User: The target is a peroxiredoxin from Pseudomonadota.

Target sequence: MTGLTVIVTTPDRVRFRAGLTLAIAQRALGGRVRLYCHEASVALLTQALRDDDDSAALASAGLPDRQGLIAMAQANGVTLIACQTGMAMMGLAMDGLADGVEAGGMMGLLADLGDDRLVTV

Starting minibinder: DHDDDADELLARFKLYARARLGGRPFEVVRDPSGSPDTVRVTVRIDGRELKFILSLDANPDANADWIAQMLLGLMRAARRERRRLQ

Predicted structure:
């Protein structure tokens, strides 16, 4: 199965939810899936000190919140990659990110792209 | 307590999955969870699987709707793969 690489370009929670949903669905269809958070969007991969502002509303609607979708993506085998430049920009270390997130860069991502489809969200 | 709530959520999930998937064979397995506030399940249809992490804090009635959309997607994916191989 042809793989998929998703690049998250902005720190927008609505687009991030769409990107994670796309990644989980593609993993269920087969093939590797990588999701890479570019620059400021690495903040979307953080372990929150407290729940996100919308976590309660999402729970009331029966939806996973941001942390729940990250956990579900990883449980289904999606590789989550934080931009190393983005981590420096945002003052984030690996221990501030969700467990299992890898550090990487755009050049490395594309050098290992192979035959993956490439999408941006 | 939480164990009784998790068993009830799993039982409801199984009933809902049966209703949405019709007569299609499927398997539901409860996986170990790292959190007492979640139930982790794996659904398998025709060698394809999808893992769900369900929160006990979420509205249990609304869980069914989101679950239904993901299950229908998984079933359609399995049907398409079978047709290609035939």
């Amino acid at each position: 199965m042809t793989g998929l690489t998703v690049i998250v370009t902005t720190p927008d929670r609505v687009r991030f939810r769409a990107g994670l949903t796309l990644a989980i669905a593609q993993r269920a269809l087969g093939g590797r899936v990588r999701l890479y958070c570019h620059e400021a969007s690495v903040a979307l991969l953080t372990q929150a000190l407290r729940d996100d502002d919308d976590s309660a509303a999402l729970a009331s609607a029966g939806l996973p919140d941001r942390q729940g979708l990250i956990a579900m993506a990883q449980a289904n085998g999606v590789t989550l990659i934080a931009c190393q430049t983005g981590m420096a920009m945002m003052g984030l270390a690996m221990d501030g990110l969700a467990d299992g997130v890898e550090a990487g860069g755009m050049m490395g991502l594309l050098a290992d792209l192979g035959d993956d489809r490439l999408v941006t969200v | 307590d939480h164990d009784d709530d998790a068993d009830e959520l799993l039982a409801r999930f199984k009933l809902y999955a049966r209703a949405r998937l019709g007569g299609r064979p499927f398997e539901v397995v409860r996986d170990p969870s790292g959190s007492p506030d979640t139930v982790r399940v794996t659904v398998r249809i025709d060698g394809r699987e999808l893992k769900f992490i369900l929160s006990l804090d979420a509205n249990p009635d609304a869980n069914a709707d989101w679950i239904a959309q993901m299950l229908l997607g998984l079933m359609r994916a399995a049907r398409r793969e079978r047709r290609r191989l035939q």

Advisor: All structures here, and every verdict on binding, are computed rather than measured.

User: Would the binder's V29I variant be preferred over the starting design?

Advisor: Yes, V29I is predicted to bind better and becomes the incumbent. Neither side chain at this strand 1 position steadily touches the target, so contacts do not explain the gain.

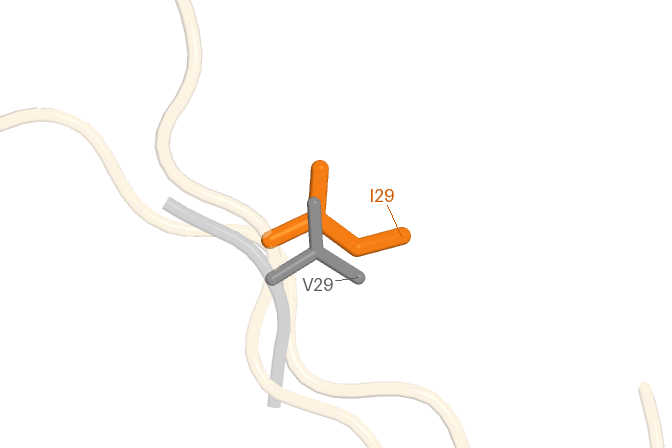
V29I, with the old side chain gray and the new orange; target residues, blue in close-ups, are too distant to appear. In every panel, a dashed line is a polar contact in that particular model; the discussion ignores those that don't recur across predictions.

User: Does A58L/W66N strengthen binding?

Advisor: No, predicted binding weakens. Loop residue L58 rests against target A59 and G62, where alanine only grazed A59. On helix 2, however, W66 covered target T21, I24, L63, P64, L69 and M72; N66 keeps only L63 and hydrogen-bonds to the target's A61 backbone. The pose shifts, and the lost hydrophobic cover probably outweighs the new contacts.

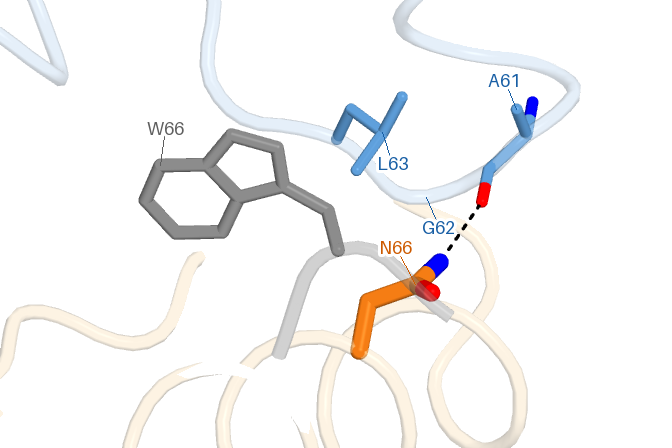
W66N near target A61, G62 and L63, with the old binder laid onto the new pose.

User: Does E49Q/W66N make a better or a worse binder?

Advisor: A worse one, by prediction, with no reliable pose. E49 on strand 3 had no lasting target contact, so suspicion falls on losing the tryptophan.

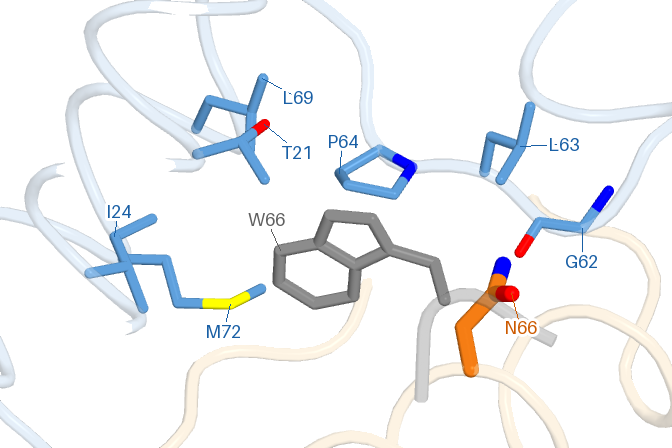
W66N laid onto the earlier pose, near target L63, P64 and M72.

User: Is W66N alone a weaker or stronger partner?

Advisor: Weaker, the prediction suggests, and its placement is uncertain. This isolates the replacement: in this incumbent, a small polar amide apparently cannot substitute for a broad ring over the target's hydrophobic patch.

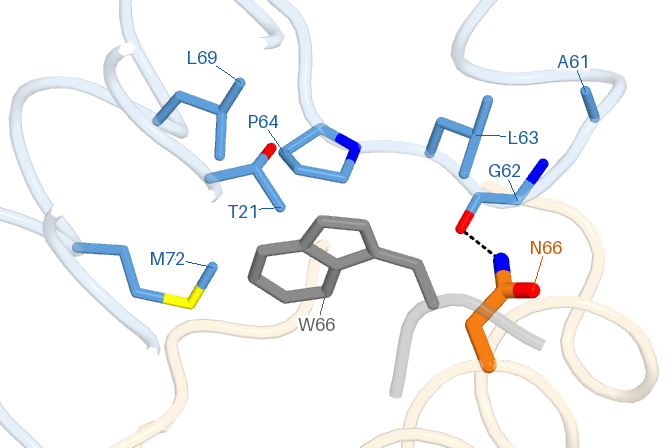
W66N beside target A61, L63, P64 and M72.

User: Would A62K/N63Q bind more weakly or more strongly than the incumbent?

Advisor: More strongly, as modelled, and both helix 2 replacements carry forward. K62 keeps alanine's contact with target A61, while Q63 settles against target G62, which asparagine only brushed. W66 loses target T21 and L69, and M70 loses target A25. Longer reach may help, but neither replacement can be credited alone.

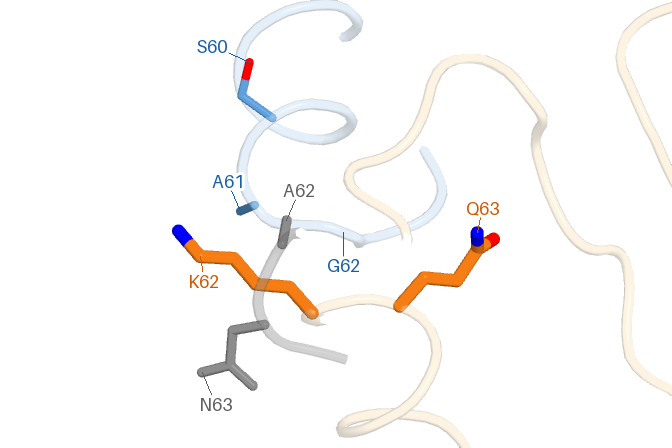
A62K/N63Q beside target S60, A61 and G62.

User: Would you expect K51F to loosen the binder's hold?

Advisor: Yes, the predicted hold loosens greatly. On strand 3, K51 lies against target A75 and makes a backbone hydrogen bond to target N76. Phenylalanine keeps both and adds packing on N76, so the contacts leave the loss unexplained. Lysine's charge or flexibility may matter.

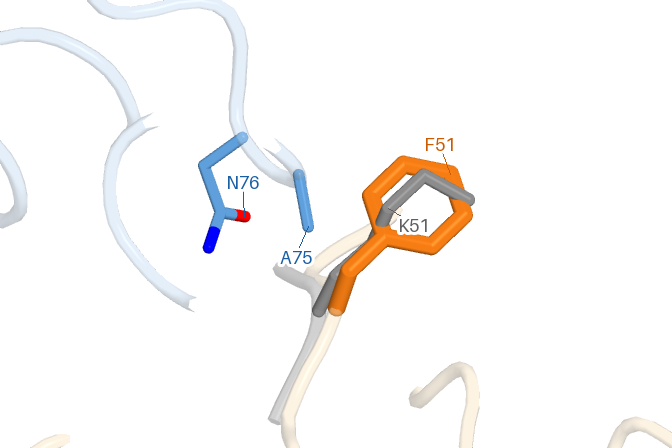
K51F beside target A75 and N76.

User: Would K51E/A58G be preferred over the incumbent?

Advisor: No, the incumbent is predicted to bind far better, and the variant has no dependable pose. Glutamate reverses the charge beside target A75 and N76, while glycine removes the methyl touching target A59. Either could hurt.

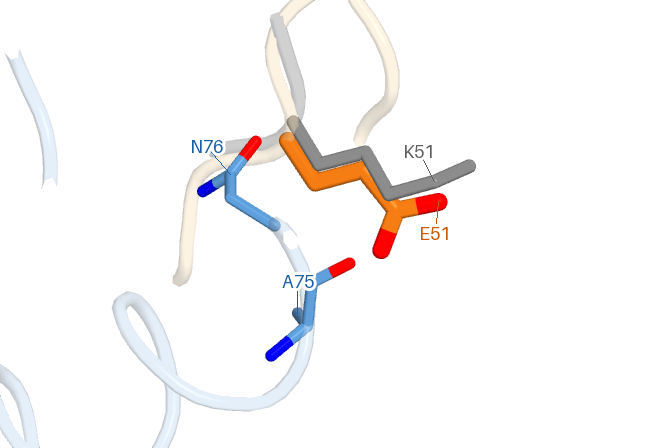
K51E beside target A75 and N76.

User: Does I53Y/A58M strengthen binding?

Advisor: No, computed binding is much weaker, with no trustworthy pose. I53 on strand 3 fitted against target A71 and M72, where tyrosine may be too bulky or polar. The loop replacement beside target A59 could also contribute.

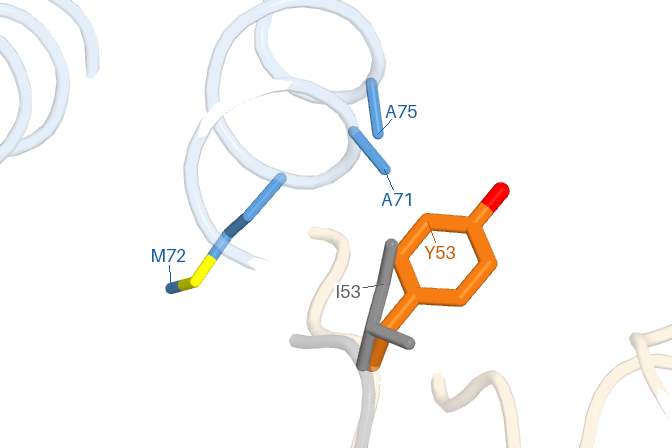
I53Y laid onto the earlier pose, near target A71, M72 and A75.

User: Is the binder better or worse with R40E/L50F/W66F?

Advisor: Worse, as predicted. On strand 2, E40 loses arginine's faint contact with target A71 and A75. On strand 3, F50 adds target I24 and N76 to leucine's contact with A28. The smaller ring of F66 keeps target L63 but loses P64 and M72, one plausible cost among the three replacements.

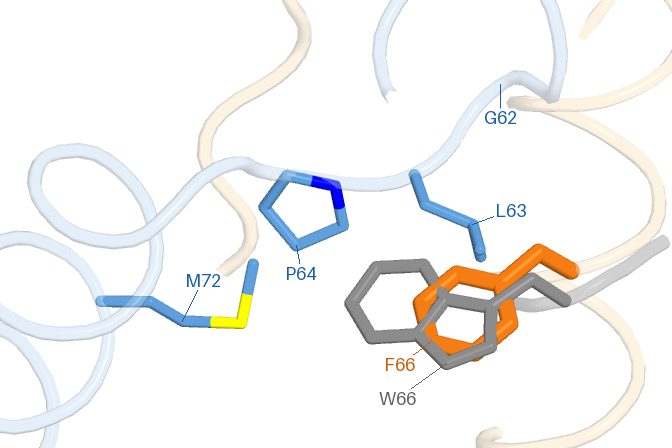
W66F near target L63, P64 and M72.

User: Is R48E a weaker or stronger partner?

Advisor: Weaker, according to the prediction. R48 on strand 3 hydrogen-bonds to the backbone of target L29, while glutamate makes no stable contact. Arginine can donate to a backbone carbonyl and glutamate cannot, which likely explains the loss.

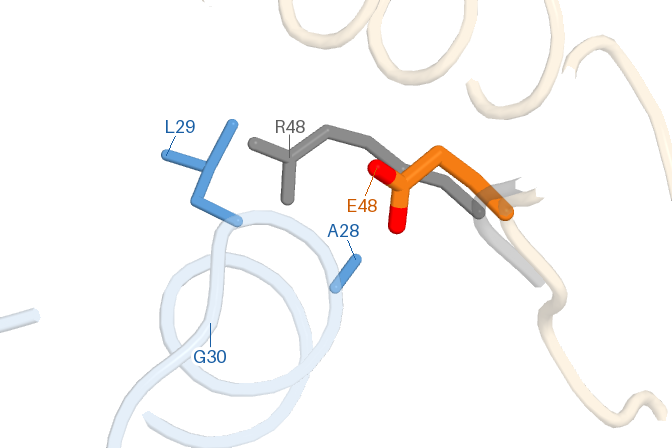
R48E near target A28, L29 and G30.

User: Would F52Y/A58I/A77M bind more weakly or more strongly?

Advisor: Much more weakly, as modelled. I58 adds target G62 to its A59 contact, and M77 on helix 2 presses on target L29, which alanine hardly reached. On strand 3, though, Y52 only skims target M72, where phenylalanine packed. The added hydroxyl may fit poorly, but its effect is not isolated.

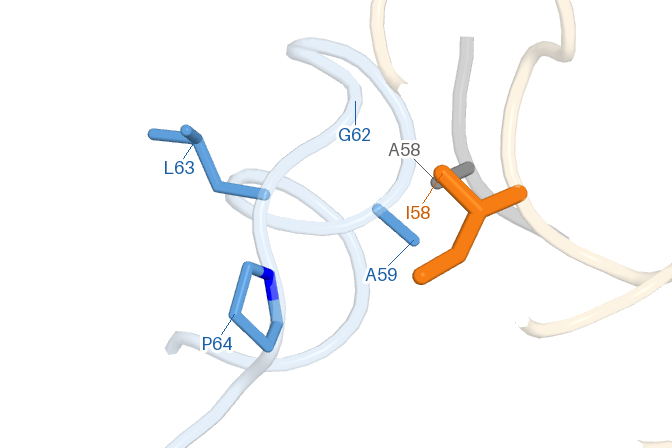
A58I near target A59, G62, L63 and P64.

User: Would you expect L74F to loosen the hold?

Advisor: No, the predicted hold is about the same, and the incumbent stays. Either side chain on helix 2 meets target A28, so the ring seems to add little.

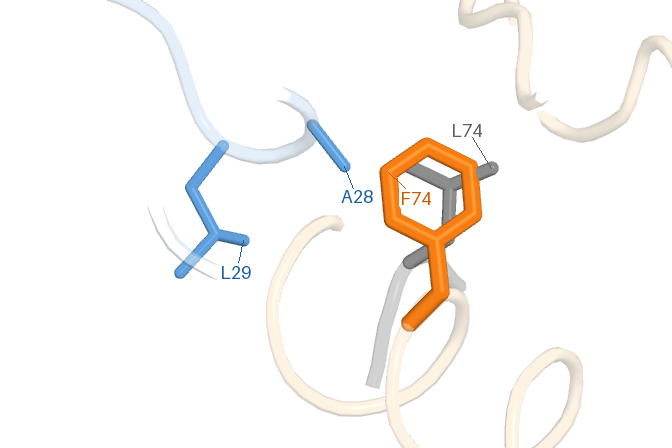
L74F beside target A28 and L29.

User: Would L50N/Q63K be preferred over the incumbent?

Advisor: No, it is predicted to bind far worse and cannot be placed reliably. L50 covered target A28, a nonpolar spot that probably suits asparagine poorly. Replacing Q63 also puts a charge at the position that touched target G62, so the blame is unresolved.

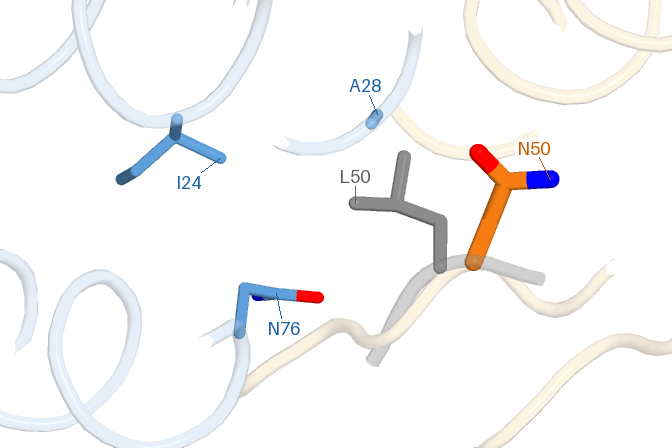
L50N laid onto the earlier pose, near target I24, A28 and N76.

User: Does R80E strengthen binding?

Advisor: No, computed binding stays about level, so R80 remains. Neither residue at this helix 2 position holds a target contact, which may be why the charge reversal is tolerated.

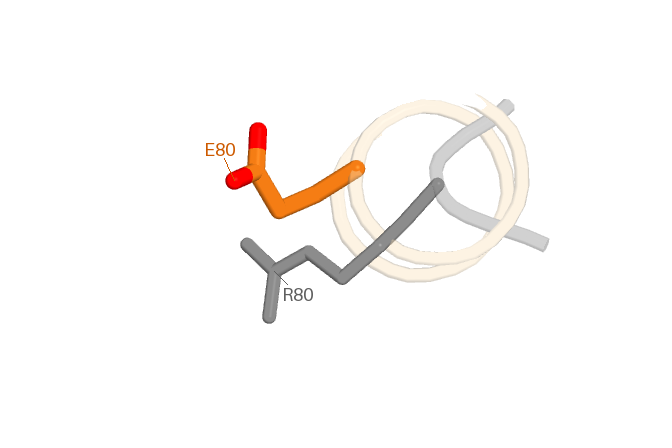
R80E, with no target residue near enough to draw.

User: Does A58L/A78T make a better or a worse binder?

Advisor: A better one, by prediction, and it becomes the incumbent. L58 extends the loop's contact from target A59 to G62, and binder R48 and L74 gain packing on target L29. Position 78 on helix 2 has no steady contact either way. Leucine looks the likelier contributor, though no design separates the two.

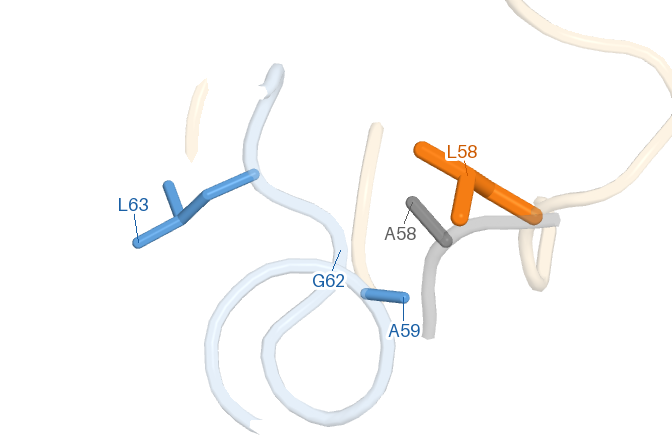
A58L beside target A59, G62 and L63.

User: Is E8A/W66N/M70F a weaker or stronger partner?

Advisor: Stronger, the prediction indicates, and all three carry forward. N66 trades tryptophan's packing on target L63, P64 and M72 for hydrogen bonds to the backbone of target A61 and G62. One helical turn along, F70 sits on target A25, whereas methionine just grazed I24. Position 8 on helix 1 stays off the interface.

Binder L58 now reaches target L63, and binder N59 gains a backbone bond to target A59 and contact with S60, although binder F52 leaves target M72. Since W66N hurt alone, context evidently matters. Perhaps F70 restores hydrophobic bulk, but E8A or the earlier replacements may contribute.

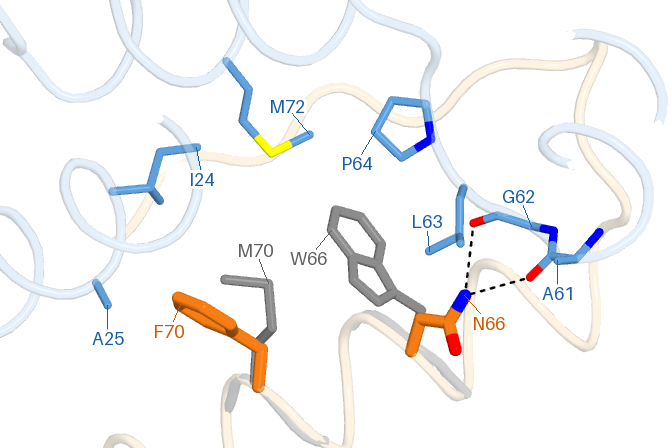
W66N/M70F near target I24, A25, A61 and G62.

User: Would R48E/F70L bind more weakly or more strongly?

Advisor: Far more weakly, as computed, with no convincing pose. It removes the arginine that bonded to target L29 and the ring that covered target A25. R48E already hurt alone, so the share due to F70L is unknown.

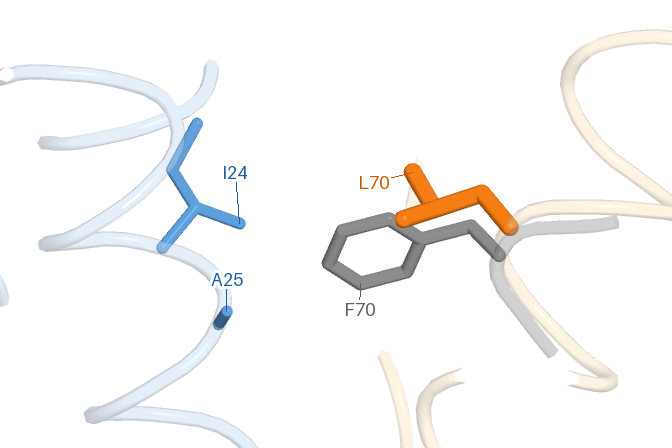
F70L laid onto the earlier pose, near target I24 and A25.

User: Would you expect E49Q/L58G/K62L to loosen the hold?

Advisor: Yes, the modelled hold loosens sharply. L58 spanned target A59, G62 and L63; glycine scarcely reaches A59, and binder N59 loses its backbone bond and its contact with target S60. L62 still meets target A61, position 49 still lacks steady contact, and binder N66 gains target L63. A floppier, less well packed loop is a plausible cause, though not an isolated one.

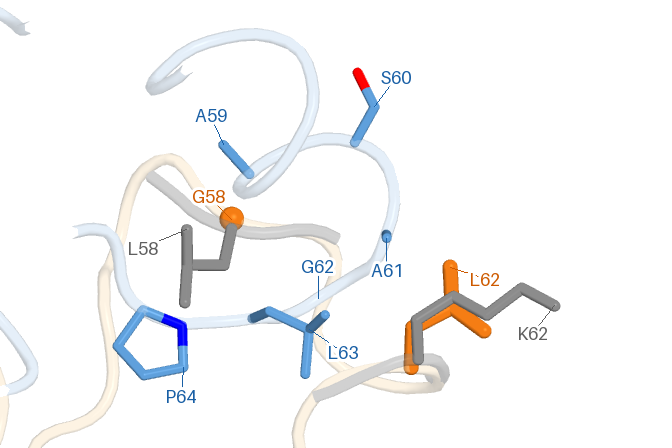
L58G/K62L near target A59, S60, A61, G62 and L63.

User: Which design is best overall?

Advisor: The one carrying E8A/V29I/A58L/A62K/N63Q/W66N/M70F/A78T. It is predicted to bind far better than the start, with a confidently modelled interface.

Its sequence: DHDDDADALLARFKLYARARLGGRPFEVIRDPSGSPDTVRVTVRIDGRELKFILSLDLNPDKQADNIAQFLLGLMRATRRERRRLQ

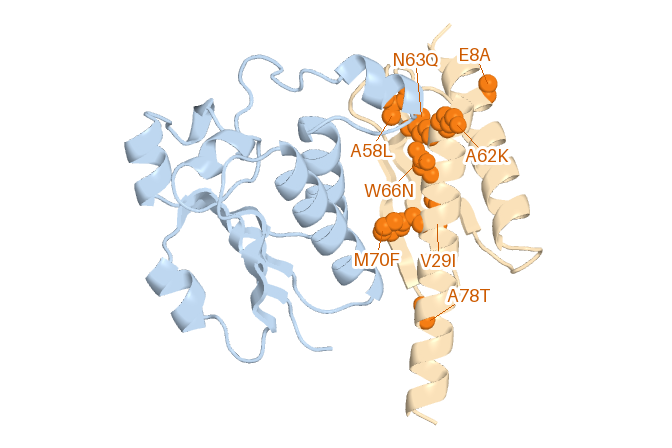
The final complex, target pale blue and binder pale orange, with side chains changed from the start as orange spheres.

User: What does this target want from a binder?

Advisor: The predictions favor nonpolar packing combined with hydrogen bonds to the target's backbone. On strand 3, that means a donor, R48, for target L29; aliphatic L50 and I53 for target A28, A71 and M72; and lysine at 51 beside target A75 and N76.

Along target residues 59 to 63, they favor hydrophobic L58, the backbone bond from binder N59, and long, polar K62 and Q63. Binder position 66 suits tryptophan, or asparagine in the later setting that includes F70 on target A25. Leucine or phenylalanine serves at 74.

They disfavor R48E, K51F and W66N without supporting replacements. Glycine at 58, asparagine at 50, glutamate at 51 and tyrosine at 52 or 53 also look risky, though each appears only in combination.